# A nanobody against an IS110-like transposase domain

The site on this target, the Transposase IS110-like N-terminal domain-containing protein from Clostridia, mixes acidic and small polar side chains with exposed hydrophobic ones, mostly on helices. A binder has to cover the nonpolar surface while finding partners for the polar groups it takes away from water. All structures and binding effects here are computed estimates, untested by experiment.

Target sequence: MNAVGIDVSKGKSMVAALRPFGEIVAKPFEVPHTSSGFHQLVDQLSSLDGSTRIIMEHTGRYYEPMARWLSDSGFFVSTVNPKLIKDYGNNTLRKVKTDKADSVKIARYALDNWQDLRQYTSMDIIRNQLKIMNHQFSFYMK

Starting nanobody: DVQLQESGGGLVQAGGSLRLSCAASGSIDSYYLVGWWRQAPGKEREFVARISRREQEALADSVKGRFTISIDSAENTLALQMNRLKPEDTAVYYCFAINQDTYWGQGTQVTVSS

This is the structural model for those sequences.
């Protein structure tokens, strides 16, 4: 069980990978939101032995390209309500508030809730595409 | 822009083999990731296999040991060799390719009879 926590920001993400019992498989590292950054991430995650699940918060507008791209690549991706991550953090030991620490917290949440993670699906991708089409349509109607 | 065309689908008996091919407009080596998804009637899409530009492979657990993914750079094609086929492998198989966006083929039907 490899839990990959992604803390998505504008233009970059912090990524950490954990196994059960506190084993750190990948310490937090930065992934720029570029084609080469995404491909390097896929290569790194593909090298992990065992079941791998990727978790990120569905906050703001920056998570959707990452979620779609990783899902299309064939990874199990789960997007989680930010409140659940916040509540999880409030019920655990105090954490250092950094991008690196947040990616670890997300990964640990995923390990603790492994069986309840919902996969980001083709319906979520279609829903996102409809949002893009509606935006483009509104632009042209001016 | 990008066109992906699958071929090699068909009807085969259980235990048999098929080889799927995907031809791409433009160089297949220009994509960072290429692979296969499948969809059986009334089911969600299922990941089958991928291969990266660095030739790192990943296959779904349901097909490991039976399916092999490869790129033929000289022929500019992606291939999926499917051995020991089962009725559960019956689906439409879609080629996909990723650079900044994801591109999909139209699909090829694979039917495995018992």
């Amino acid at each position: 069980m490899n839990a990959v926590g992604i803390d998505v920001s504008k233009g970059k993400s912090m990524v950490a990978a954990l196994r059960p019992f506190g084993e750190i498989v990948a310490k937090p590292f930065e992934v720029p939101h570029t084609s080469s950054g995404f491909h390097q991430l896929v290569d790194q995650l593909s090298s992990l032995d065992g079941s791998t699940r990727i978790i990120m918060e569905h906050t703001g507008r920056y998570y959707e390209p990452m979620a779609r791209w990783l899902s299309d690549s064939g990874f199990f991706v789960s997007t989680v309500n930010p409140k659940l991550i916040k509540d999880y953090g409030n019920n655990t030991l105090r954490k250092v508030k950094t991008d690196k620490a947040d990616s670890v917290k997300i990964a640990r949440y995923a390990l603790d809730n492994w069986q309840d993670l919902r996969q980001y699906t083709s319906m979520d991708i279609i829903r996102n595409q409809l949002k893009i089409m509606n935006h483009q349509f509104s632009f042209y109607m001016k | 822009d990008v066109q992906l065309q699958e071929s090699g689908g068909g009807l085969v008996q259980a235990g048999g083999s098929l080889r799927l091919s995907c031809a791409a407009s433009g160089s297949i080596d220009s994509y960072y990731l290429v692979g296969w998804w499948r969809q059986a009637p009334g089911k969600e899409r299922e990941f089958v296999a991928r291969i990266s530009r660095r030739e790192q492979e990943a296959l779904a657990d349901s097909v490991k040991g039976r399916f092999t993914i490869s790129i033929d750079s000289a022929e500019n094609t992606l291939a999926l060799q499917m051995n020991r086929l089962k009725p559960e492998d019956t689906a439409v198989y879609y080629c996909f390719a990723i650079n900044q966006d994801t591109y999909w083929g139209q699909g090829t039907q694979v039917t495995v009879s018992s």

Numbering runs sequentially along each chain, without an antibody scheme. Mutations are always in the binder, and each candidate is compared with the parent sequence, the best design up to that point.

## CDR1 and CDR3 around target S73 and W69

Scoring L33->N suggests much poorer binding. In the parent sequence, this CDR1 leucine rests against target V42 and S73. With asparagine the model finds no reliable placement for the binder, perhaps because a polar amide is a poor cover for valine.

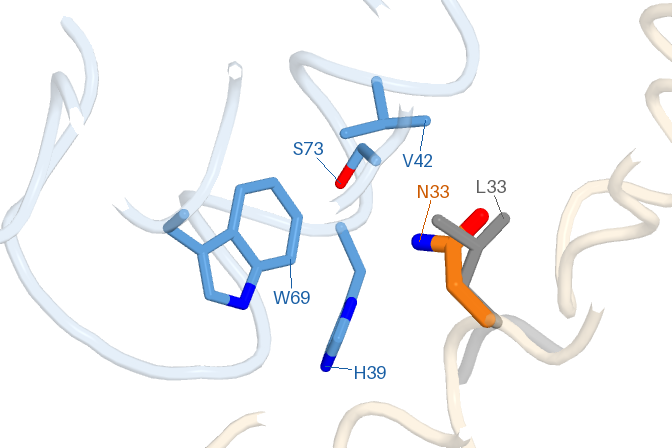
L33->N (old side chain gray, new orange) overlaid on the parent's pose, with target H39, V42, W69 and S73 in blue. These views use one predicted model apiece and draw its polar contacts as dashes; the text goes by what most predictions agree on, which may be fewer bonds.

Predicted binding after I98->H is far worse than that of the parent sequence. The CDR3 isoleucine lies against target W69 and D72, whereas the histidine candidate has no dependable pose. A flat, polar ring probably cannot reproduce that aliphatic fit.

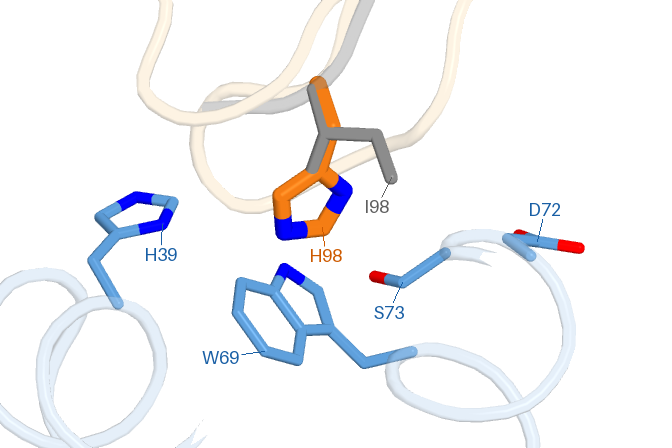
I98->H overlaid on the parent's pose, near target H39, W69, D72 and S73.

Q100->D is flagged as probably tighter in the prediction, and is carried forward. The CDR3 glutamine only grazes target S35, and the aspartate grazes S35 and W69. Such light contacts do not explain the gain.

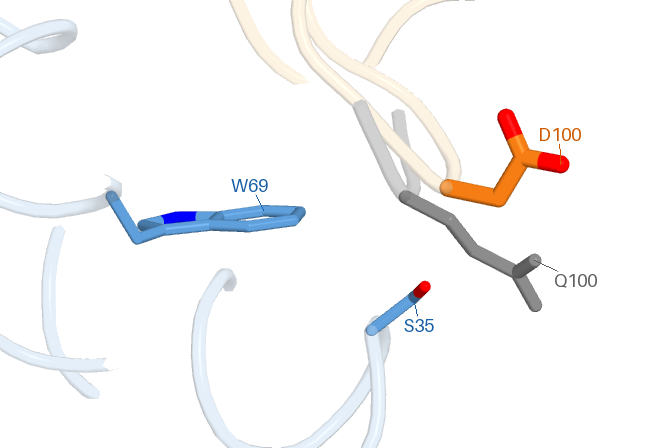
Q100->D with target S35 and W69.

## Target S46 to F75 and the adjoining CDR1 patch

With R50->S and T102->N together, the binder is predicted to bind far more weakly. Binder R50, in CDR2, hydrogen-bonds to target S46 and the S73 backbone and leans on F75. Binder T102, in CDR3, touches and hydrogen-bonds to target D72. The candidate has no reliable pose, and either mutation could be responsible.

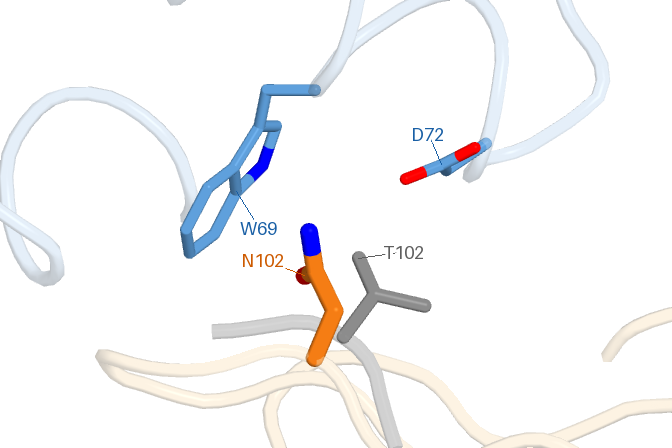
T102->N overlaid on the parent's pose, near target W69 and D72.

Modeling L33->G suggests much poorer binding. Glycine removes the side chain that meets target V42 and S73, and the binder's placement becomes uncertain. Together with the asparagine result, this implies that the position needs nonpolar bulk.

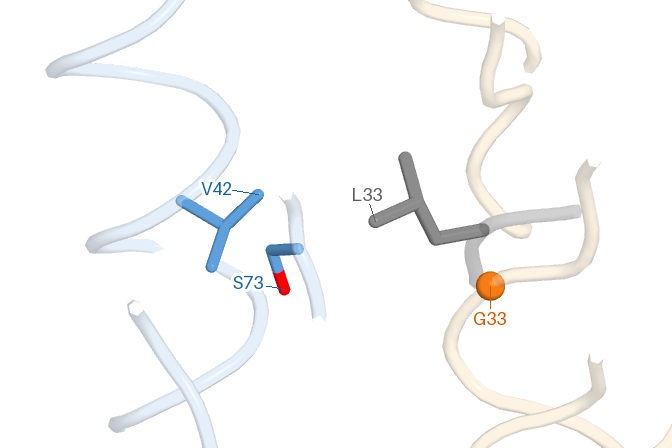
L33->G with target V42 and S73.

After Y32->L and R50->E, computed binding is far worse than the parent's. No convincing pose emerges. The pair removes the CDR1 ring lying on target H39 and reverses the charge at binder position 50. Glutamate cannot normally donate a hydrogen bond to a backbone carbonyl, but the two effects are not separable.

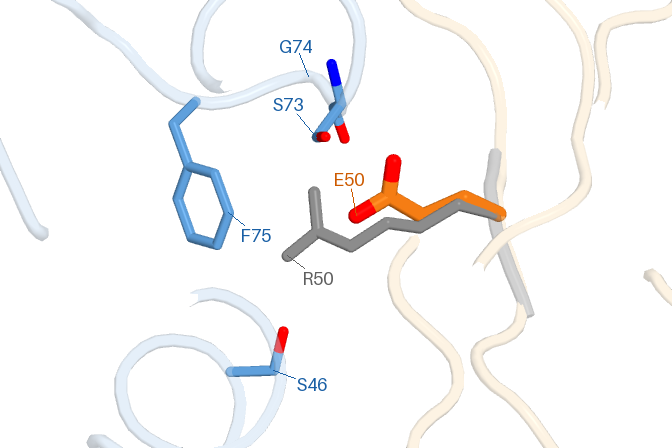
R50->E overlaid on the parent's pose, near target S46, S73, G74 and F75.

R50->Q is flagged as probably much looser in the model. This candidate isolates the arginine, and it too lacks a trustworthy pose. Glutamine can donate hydrogen bonds but is shorter and neutral, so bridging target S46 and S73 may take reach, positive charge or both.

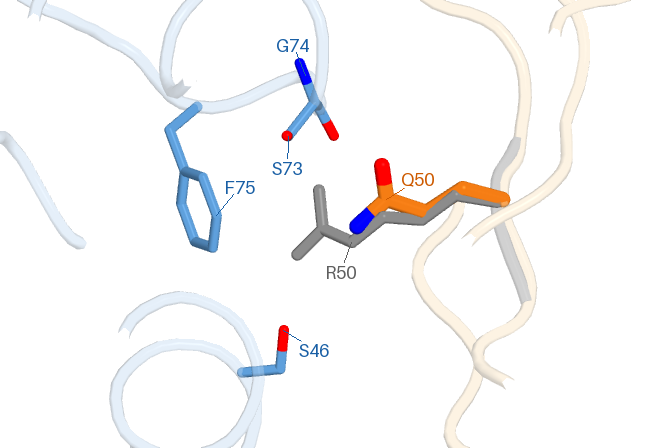
R50->Q overlaid on the parent's pose, near target S46, S73, G74 and F75.

## The helix from target H39 to S46

With Y32->H, the binder is predicted to bind more strongly, and this becomes the parent sequence. Tyrosine simply rests on target H39. Histidine keeps that contact and adds hydrogen bonds to the H39 backbone and to D43, so its ring nitrogens plausibly suit this polar stretch. Elsewhere, binder D100 gains a hydrogen bond to target S35, while binder L33 loses contact with V42.

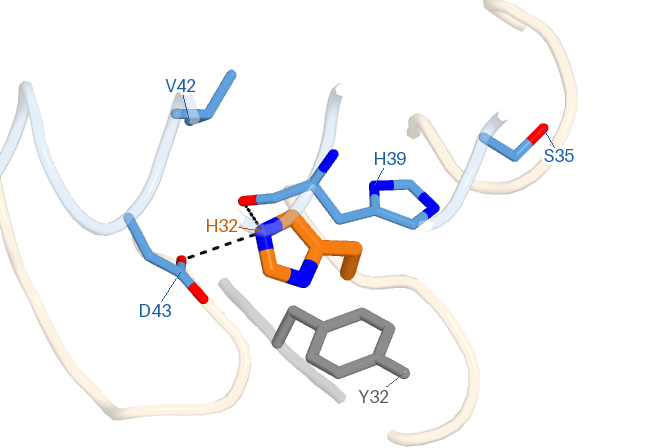
Y32->H with target S35, H39, V42 and D43.

Scoring S52->L suggests better binding, and the mutation is kept. The CDR2 serine has no lasting contact, while leucine reaches lightly to target V42, D43 and S46. Binder H32 now also meets V42, and binder R53 forms a salt bridge with D43, although the bond from binder D100 to S35 disappears. The gain may come from filling space beside the helix and settling neighboring side chains.

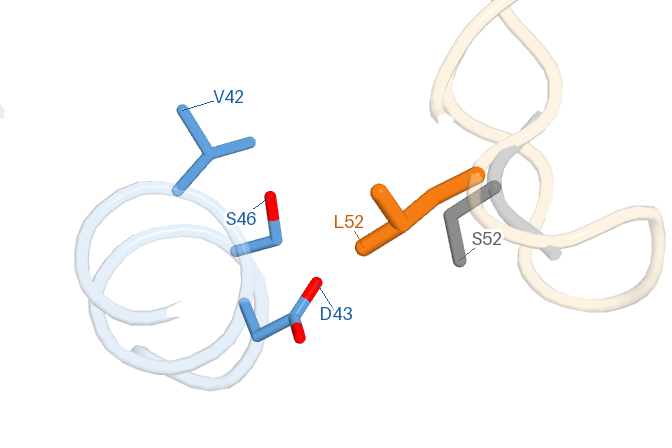
S52->L with target V42, D43 and S46.

## CDR2 around target S46

Predicted binding after A58->N is on par with that of the parent sequence, which stays unchanged. Alanine makes no steady contact, and asparagine only brushes target S46. Binder Q56 picks up a hydrogen bond to the S46 backbone, with no evident benefit.

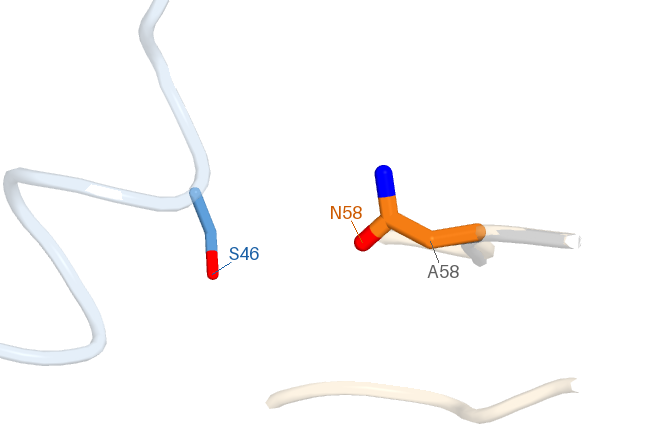
A58->N with target S46.

The pair R54->S and A58->N is flagged as probably tighter in the prediction, and both are carried forward. Binder N58 now hydrogen-bonds to the target S46 backbone. Binder R54, which pairs with target D43 in the starting design, has no steady contact in the current parent, and neither does the serine. Binder H32, W37 and L52 gain packing on target D43, G74 and S46 respectively, while binder R53 loses its salt bridge.

Because A58->N alone is neutral, R54->S appears to matter, possibly by letting the loop settle differently. Whether it would help without the asparagine is unknown.

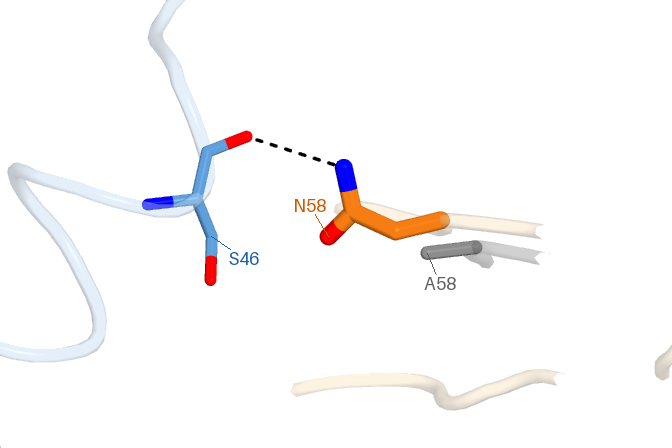
A58->N, in the candidate that also carries R54->S, with target S46.

With R50->K, the binder is expected to bind about as strongly as the parent sequence, so arginine stays. Lysine keeps the hydrogen bonds to target S46 and the S73 backbone but gives up the contact with F75. Binder Q56 and N58 add hydrogen bonds to S46, and Q56 touches target S47. Set against glutamine, this points to a long, positively charged donor as the requirement.

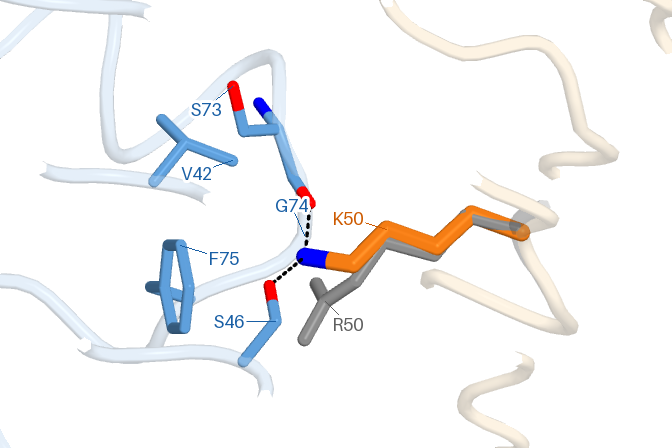
R50->K with target V42, S46, S73, G74 and F75.

## Between target V42 and S73

Modeling L52->R suggests much poorer binding. In the parent, leucine sits against target V42, D43 and S46. Arginine forms a salt bridge with D43 and a hydrogen bond to S46 but leaves V42, and binder H32 loses its packing on V42 and D43. The new polar bonds apparently do not repay the lost close fit.

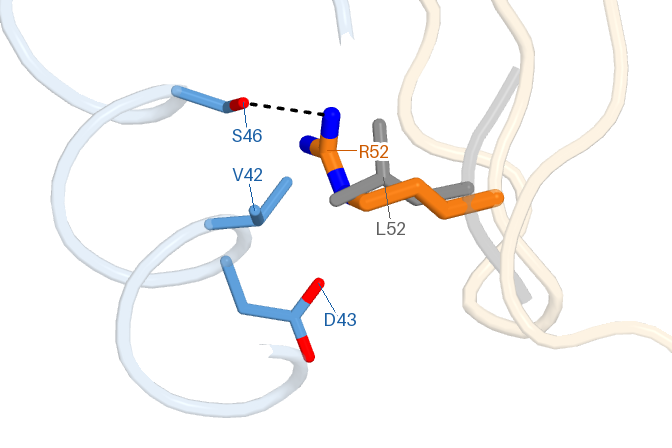
L52->R with target V42, D43 and S46.

After L52->F and D100->I, computed binding is far worse than the parent's. Phenylalanine touches target V42 and S46 but not D43, and binder H32 again loses its packing on V42 and D43. Isoleucine, like aspartate, only skims target S35 and W69. The larger ring may crowd H32, though the loss of the aspartate could also contribute.

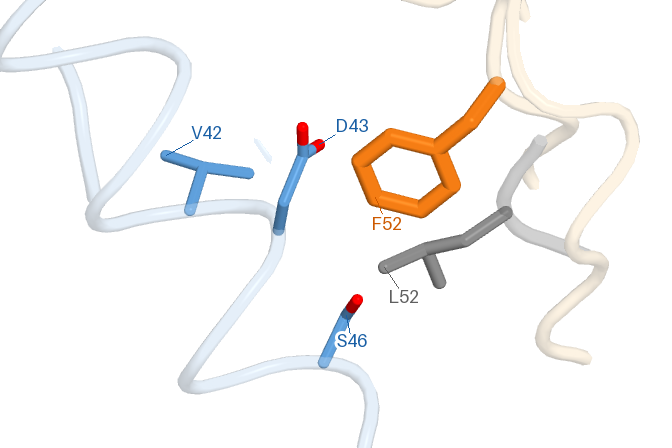
L52->F with target V42, D43 and S46.

The pair R50->S and I98->G is flagged as probably much looser in the model. Serine is likely too short to bridge target S46 and S73, and glycine removes the side chain lying on W69, D72 and S73. No reliable pose remains, and the loss cannot be divided between them.

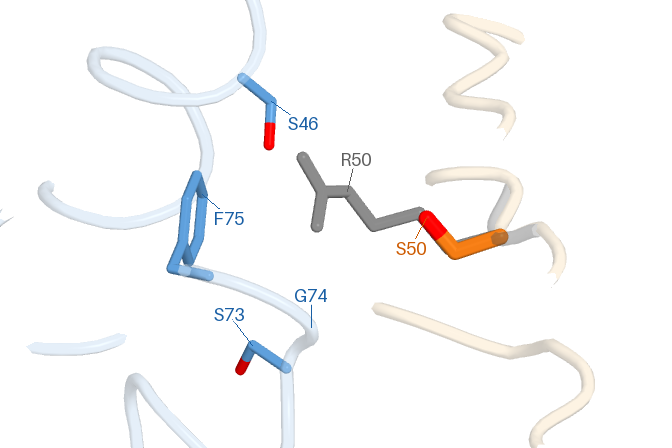
R50->S overlaid on the parent's pose, near target S46, S73, G74 and F75.

With L33->F and L52->E, the binder is predicted to bind far more weakly, and its placement is uncertain. Phenylalanine may be too large for the leucine's spot against target S73, while glutamate would bring negative charge next to target D43. Neither is tested alone.

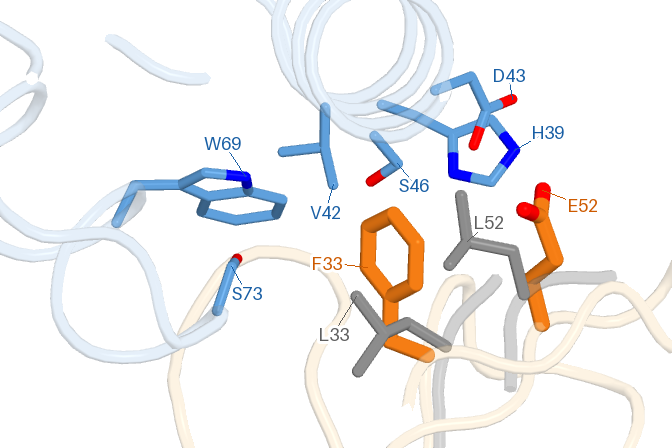
L52->E and L33->F with target H39, V42, D43, S46, W69 and S73.

## The whole interface

The best design carries Y32->H, S52->L, R54->S, A58->N and Q100->D. It is predicted to bind far better than the starting nanobody, with a confidently modeled interface.

Final sequence: DVQLQESGGGLVQAGGSLRLSCAASGSIDSYHLVGWWRQAPGKEREFVARILRSEQENLADSVKGRFTISIDSAENTLALQMNRLKPEDTAVYYCFAINDDTYWGQGTQVTVSS

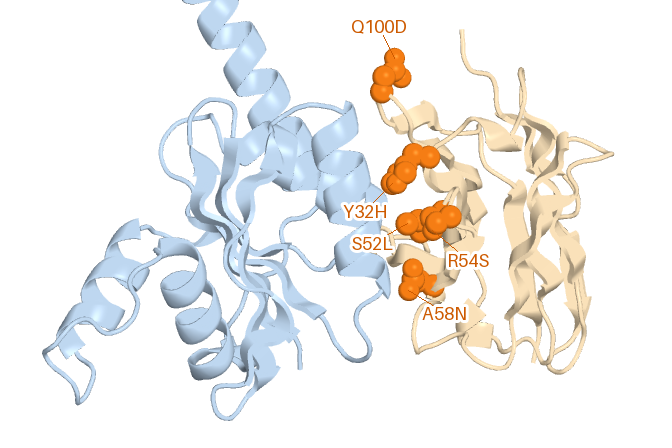
The final complex, with the target pale blue, the binder pale orange and side chains that differ from the start as orange spheres.

## What the target asks of a binder

Along the target helix from H39 to S46, the predictions favor a hydrogen-bonding histidine at binder position 32 and a leucine at 52, both covering V42 and D43. Asparagine at 58 reaches the S46 backbone, but shows a benefit only alongside serine at 54. Around target S73 and W69, they favor aliphatic L33 and I98, with arginine or lysine at 50 linking S46 to the S73 backbone. Aspartate is preferred to glutamine at 100, for unclear reasons.

The modeled interface also uses residues never varied alone. Binder W37, R45 and T102 converge on target D72, F47 covers G74, and E44 bonds to S122. In CDR3, binder D101 pairs with target R68, and the N99 backbone bonds to H39.

The predictions argue against shrinking position 33 or making it polar, histidine at 98, a shorter neutral side chain at 50, and trading the leucine packing at 52 for an arginine salt bridge.